Mutating a nanobody against a bacterial polymerase nucleotidyl transferase domain-containing protein

Target sequence: MKGYFTMPLNQLMKILKSLEYEVHRKYKAELKGIFGSHAREEASGSSDIDLLVESDNGATLLDLSELGNFLEEKLERKVDLVCQSTLLEEIRPYIYNDLVLL

Starting nanobody: QLQLVESGGGLVQAGGSMRLSCAASGSISGYQMGWHRQAPGKQRELVAAILGGSIFYDDSVKGRFTISRDNTKNTVYLQMNSLKVEDTAVYYCARREDYDASRTYWGQGTQVTVSS

The predicted pose of the binder on its target:
Amino acid sequence: MKGYFTMPLNQLMKILKSLEYEVHRKYKAELKGIFGSHAREEASGSSDIDLLVESDNGATLLDLSELGNFLEEKLERKVDLVCQSTLLEEIRPYIYNDLVLL
Amino acid sequence: QLQLVESGGGLVQAGGSMRLSCAASGSISGYQMGWHRQAPGKQRELVAAILGGSIFYDDSVKGRFTISRDNTKNTVYLQMNSLKVEDTAVYYCARREDYDASRTYWGQGTQVTVSS
Repeated sequence: MKGYFTMPLNQLMKILKSLEYEVHRKYKAELKGIFGSHAREEASGSSDIDLLVESDNGATLLDLSELGNFLEEKLERKVDLVCQSTLLEEIRPYIYNDLVLL
Repeated sequence: QLQLVESGGGLVQAGGSMRLSCAASGSISGYQMGWHRQAPGKQRELVAAILGGSIFYDDSVKGRFTISRDNTKNTVYLQMNSLKVEDTAVYYCARREDYDASRTYWGQGTQVTVSS
């Protein structure tokens, strides 16, 4: 029985950079960075991949939901998307202090 | 051992401008460079970061602050315009190692004080 496998940060960045064009074109979003346990290299096999994104003008909530599904399929991991423009001010330090730019 | 030295801080009136510089004792090319700030009683917060062609700004400074770098001089800059009293803080330069957040190098910080 295999347990959970973590993805190294450099591999995660490489995959996400390879998807940037499709993310922008199909889902009207820009991948801004990685935060949380993966950015700190502390992730376990059960850790979500935490991504900061920004939606282009004209993007809908459906675009964001479909982007989440797309990324989960490509990464074979749970993905948590946070949109920069909707961040509450008091939680920003917890996201931004770990942020690794894409 | 990498050293980061911030300069350019000081006292400025609200509405004014100030440029911070961060001189590195080694290469900054290929590394994520950032400016963070810490106001009294608050957590240190990321203000701006740059990696290659990617730039990030916190929403509270977007449109007023500009991060830039000169790789040939190993120097990172923060141009701060339309300064507000709320921008008062110690500003720290940081270089993140590529794959280990525990290896962030920090400068000693430079005080920026914005008076009304």

The site centred on the target's C-terminal tail, L99 to L102, and the helical residues Q84, R92 and Y96. Binder Q32 in CDR1 and A49, L51, S54 and F56 in CDR2 gathered around target L101. Binder L46, F56 and D58 lay against target Y96, while CDR3 reached target N10, A39 and V100. Numbering is sequential along each chain and follows no antibody scheme. All structures and binding outcomes here were computed, not measured.

Each round mutated the baseline, the best design up to that point.

Round 1 tried R96K+D98V+D100S in CDR3. Binder R96 hydrogen-bonded to the backbone of target A39 and rested on V100, binder D98 had no steady partner, and binder D100 grazed target E41. The model suggested that these mutations greatly hindered recognition. No reliable pose emerged, so contacts could not explain the loss.

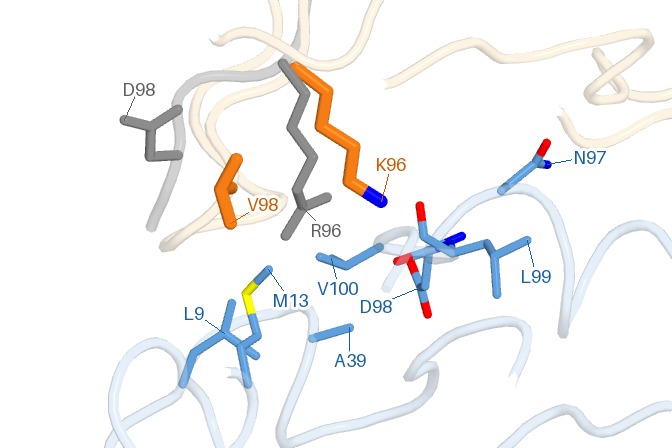
R96K and D98V overlaid on the earlier pose near target L9, M13, A39 and N97 to V100, with old side chains gray, new ones orange and target residues blue. The close-ups each come from a single predicted structure, whose polar contacts are dashed; only those that persist from model to model count as bonds in the text.

Round 2 tried R96K+D98V+Y99P, this time replacing the CDR3 tyrosine that lay against target N10. With these applied, predicted binding was sharply reduced. Again the binder could not be placed reliably. Both rounds shared R96K+D98V, but neither isolated a cause.

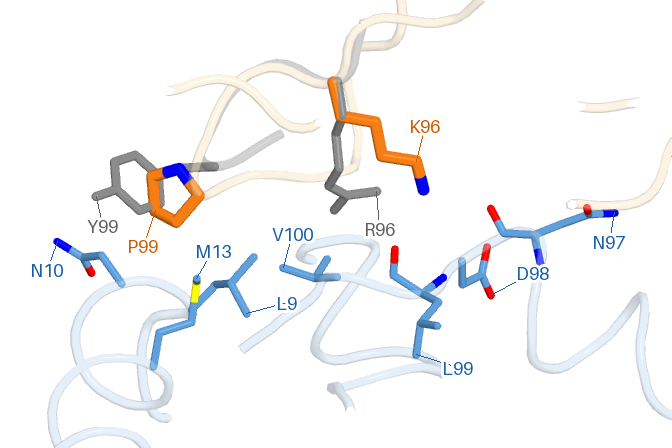
Y99P and R96K overlaid on the earlier pose near target L9, N10, M13 and N97 to V100.

Round 3 made A49W+S54V+F56Y in CDR2. All three old residues touched target L101; S54 also bonded to the target's L102 backbone, and F56 met target Q84, Y96 and L99. The computed verdict on binding was much worse, with no dependable pose. Larger side chains may have crowded the space around target L101.

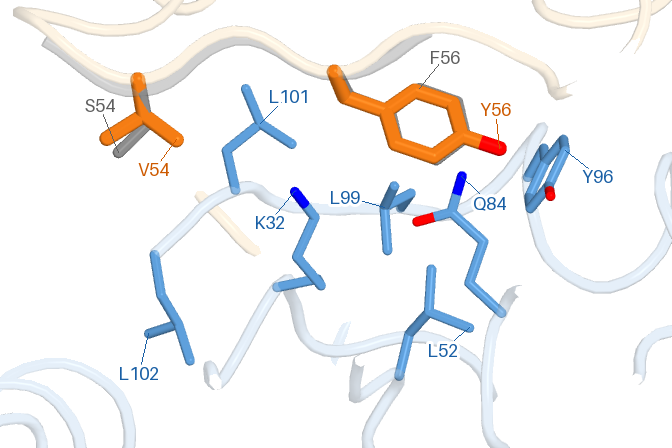
F56Y and S54V overlaid on the earlier pose near target K32, L52, Q84, Y96, L99, L101 and L102.

Round 4 combined S54D+Y99Q, changing the serine beside target L101 and L102 and the tyrosine on target N10. The prediction was that this weakened binding severely. The pose was uncertain, though an aspartate might have been repelled by the target's terminal carboxylate.

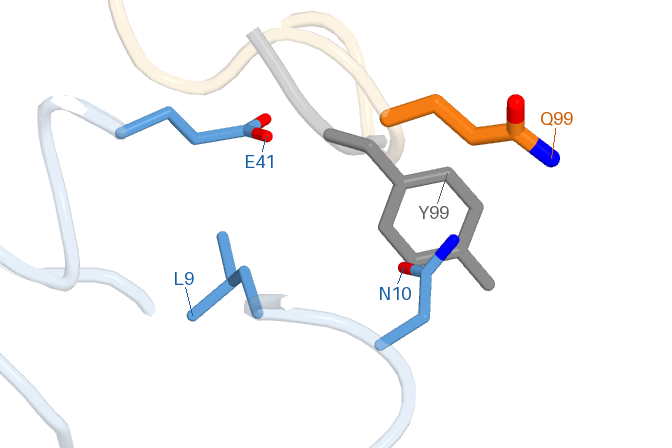
Y99Q near target L9, N10 and E41.

Round 5 tried Q32Y+A49D+Y99R. Binder Q32 hydrogen-bonded to the backbone of target L99 and L101, while binder A49 touched target L101 and Y99 touched target N10. Carrying these mutations, the modelled complex appeared far less stable than the baseline and had no convincing pose. Losing the glutamine's bonds and placing a charge against leucine were both plausible costs.

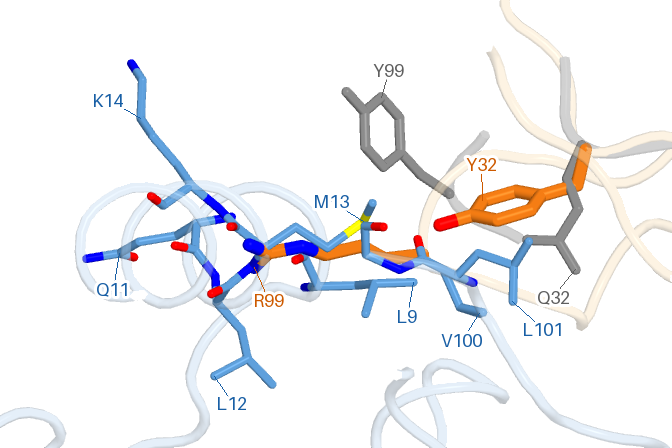
Y99R and Q32Y overlaid on the earlier pose near target L9, Q11 to K14 and V100 to L102.

Round 6, R96I+Y99V, put branched hydrophobic residues where the binder had met target A39, V100 and N10. The model suggested that recognition suffered greatly, and it found no reliable pose. Isoleucine cannot replace arginine's side-chain hydrogen bond, which may have contributed.

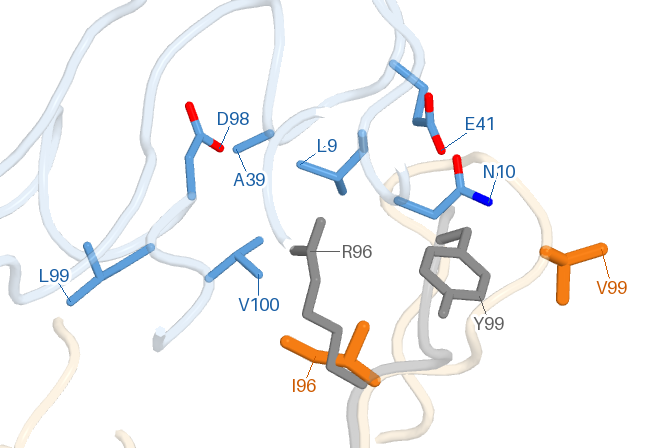
Y99V and R96I overlaid on the earlier pose near target L9, N10, A39, E41 and D98 to V100.

Round 7 tried R96K+D100S+R103Y in CDR3. R96 engaged target A39 and V100, D100 brushed target E41, and R103 had no lasting contact. With these applied, predicted binding was enhanced, and the variant became the baseline. K96 lightly touched target N97, D98 and L99, S100 grazed target A39 and V100, and Y103 found no steady partner. Removing an acid near target E41 may have helped. Since round 1 also contained R96K+D100S, the difference pointed to harm from D98V, benefit from R103Y, or both.

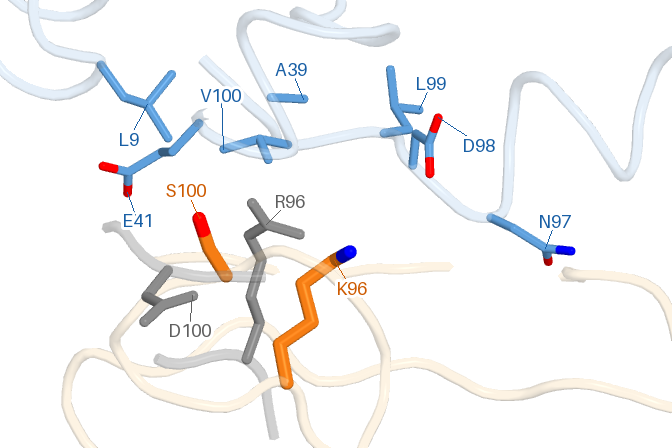
R96K and D100S near target L9, A39, E41 and N97 to V100.

Round 8 made S102R alone, at a CDR3 position without steady target contact. The computed verdict was improved binding, and the mutation was kept. R102 only skimmed target A39, R40 and E41, but elsewhere binder D58 gained a hydrogen bond to target Y96, D59 settled against target Q84, and Y99 met target L9. The benefit may have come from a shift in how the binder sat.

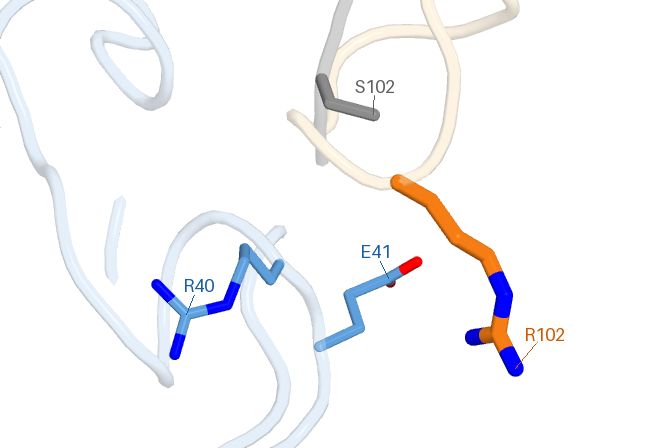
S102R near target R40 and E41, with the old binder overlaid on the new pose.

Round 9 tried I28V+G52D+I55T. Neither I28 in CDR1 nor G52 in CDR2 held a target contact, and I55 in CDR2 grazed target K32. The prediction was stronger binding, and all three entered the baseline. T55 lightly touched target K32 and L101, while V28 and D52 remained unengaged, so the contacts did little to explain the gain.

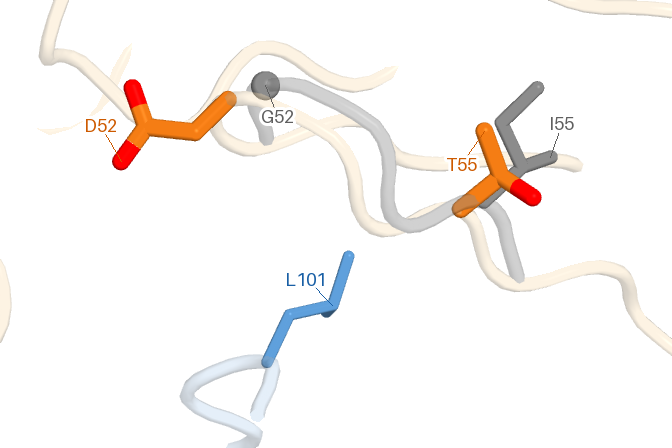
I55T and G52D with target L101.

Round 10 made D58H in CDR2. The aspartate by now formed a salt bridge with target R92, besides hydrogen-bonding to and leaning on target Y96. Carrying D58H, the modelled complex appeared less stable than the baseline, which stood. Histidine stayed against Y96 but lost both polar interactions. Binder D59 took over the bridge to target R92, and T55 gained a backbone hydrogen bond to target K32, apparently without making up for the missing carboxylate.

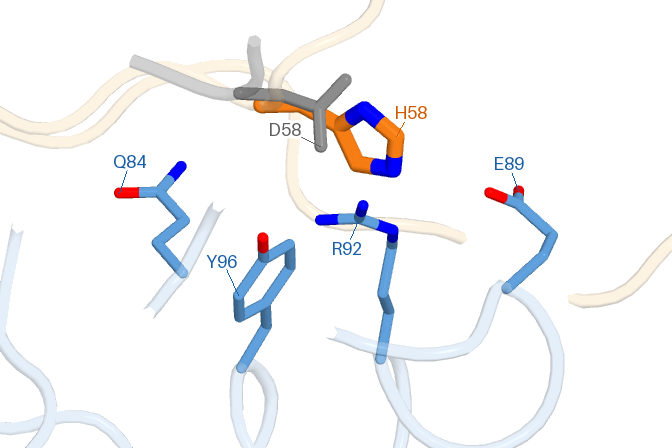
D58H near target Q84, E89, R92 and Y96.

Round 11 tried D52L+A101S+R102S. Binder D52 and A101 had no regular partners, and R102 now brushed target N97. The model suggested that the set badly hindered recognition. Undoing round 8's mutation may have contributed, but there was no trustworthy pose to interpret.

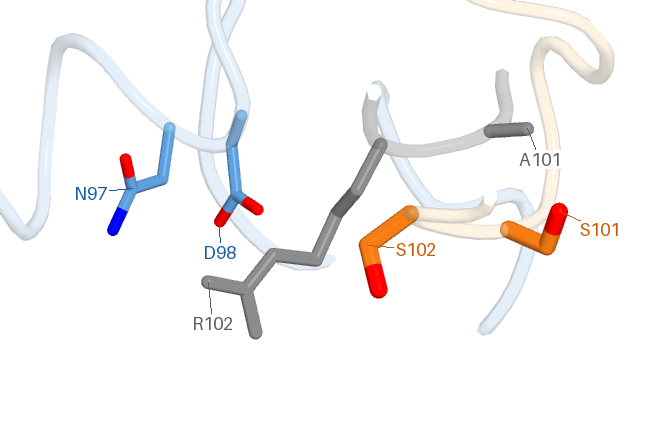
A101S and R102S overlaid on the earlier pose near target N97 and D98.

Round 12 restored three starting residues with D52G+S100D+R102S. D52 was unengaged, while S100 and R102 grazed target A39 and N97 respectively. With these applied, predicted binding fell steeply. G52 had no steady partner, D100 skimmed target E41, S102 skimmed target R40, and binder K96 lost a hydrogen bond it had acquired to the target's L99 backbone. Returning an acid beside E41 might have displaced CDR3, although the reversions were not tested separately.

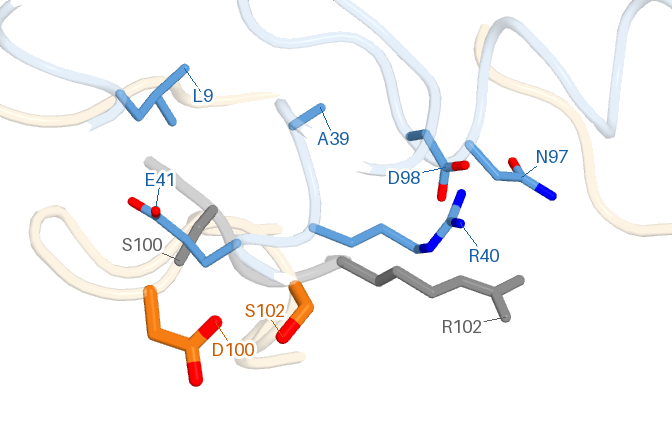
S100D and R102S near target L9, A39 to E41, N97 and D98.

Round 13 put two prolines into CDR3 with Y99P+R102P. Y99 by then rested on target M13, and R102 made glancing contact with target N97. The computed verdict was improved binding, giving a new baseline. P99 stayed on target M13, P102 had no steady contact, and binder S100 now lay against target R40 and E41. Proline restricts the backbone, so either or both may have held the loop in a suitable shape.

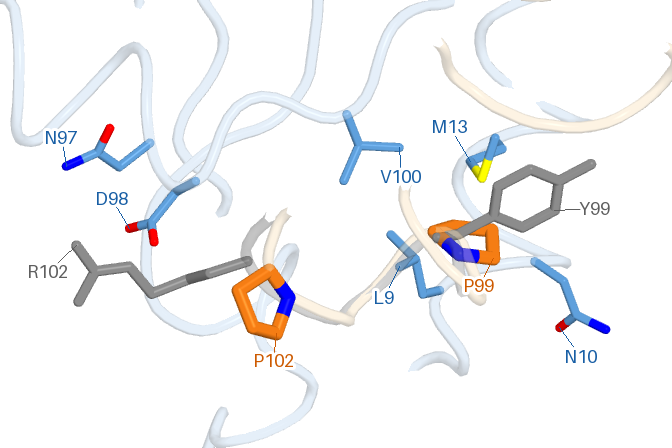
Y99P and R102P near target L9, N10, M13, N97, D98 and V100.

Round 14 tried K96R+P99Y+A101S. K96 bonded to the target's L99 backbone, P99 sat on target M13, and A101 had no stable partner. The prediction was weaker binding, and the baseline stood. R96 kept the bond, Y99 touched both target L9 and M13, and S101 stayed unengaged. These contacts did not explain the decline; greater loop flexibility was one possibility.

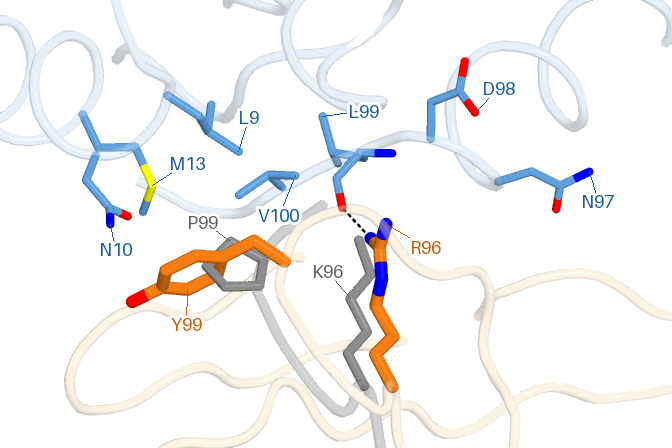
P99Y and K96R near target L9, N10, M13 and N97 to V100.

Round 15 made S100R, replacing the serine nestled against target R40 and E41. Carrying it, the modelled complex appeared less stable than the baseline. The arginine lay on target L9 instead of pairing with E41. It was perhaps too long for the serine's place, or repelled by target R40.

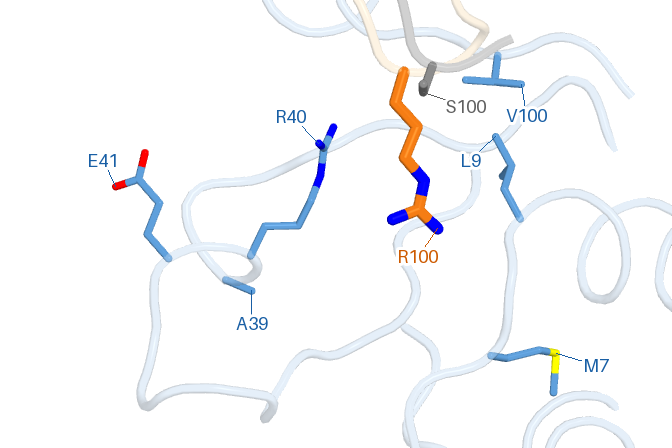
S100R near target M7, L9, A39 to E41 and V100.

Round 16 tried Q32F+S100M. Q32 held the backbone of target L99 and L101, and S100 contacted target R40 and E41. The model suggested that the pair greatly hindered recognition, leaving no credible pose. Phenylalanine cannot make glutamine's side-chain hydrogen bonds and methionine is bulkier than serine, so either could have been responsible.

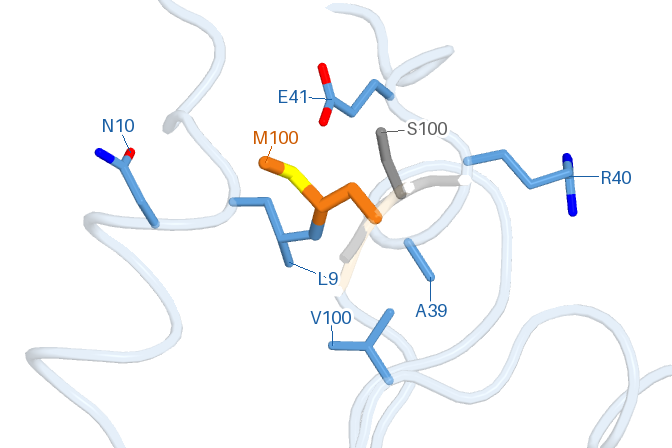
S100M near target L9, N10, A39 to E41 and V100.

The best design was the round 13 baseline, predicted to bind far better than the start. It carried I28V+G52D+I55T+R96K+Y99P+D100S+S102P+R103Y, and its interface was modelled with confidence.

Final nanobody: QLQLVESGGGLVQAGGSMRLSCAASGSVSGYQMGWHRQAPGKQRELVAAILDGSTFYDDSVKGRFTISRDNTKNTVYLQMNSLKVEDTAVYYCARKEDPSAPYTYWGQGTQVTVSS

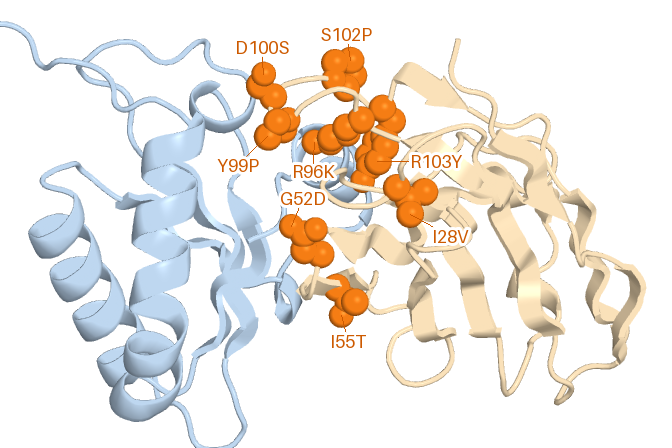
The whole final complex, with the target pale blue, the binder pale orange and side chains that differ from the start as orange spheres.

The predictions favored a binder that gripped the target's tail by both backbone and side chains. Binder Q32, S54 and K96 supplied polar groups for the backbone of target L99, L101 and L102. Small A49 and hydrophobic L51 and F56 on the binder enclosed target L101, with F56 and framework L46 also covering target Y96. An aspartate at binder position 58 suited target R92 and Y96, while binder Y57, through its backbone, and D59 hydrogen-bonded to target Q84. In CDR3, the favored combination had proline at 99 against target M13, another at 102, and a small, neutral serine at 100 beside target R40 and E41.

The clearest things to avoid in the binder were histidine at 58 and arginine at 100, each predicted to weaken binding on its own. The predictions also went against aromatics at 32, bulk or charge at 49, valine or aspartate at 54, isoleucine at 96, valine at 98, and aspartate or methionine at 100, though these were judged only alongside other mutations.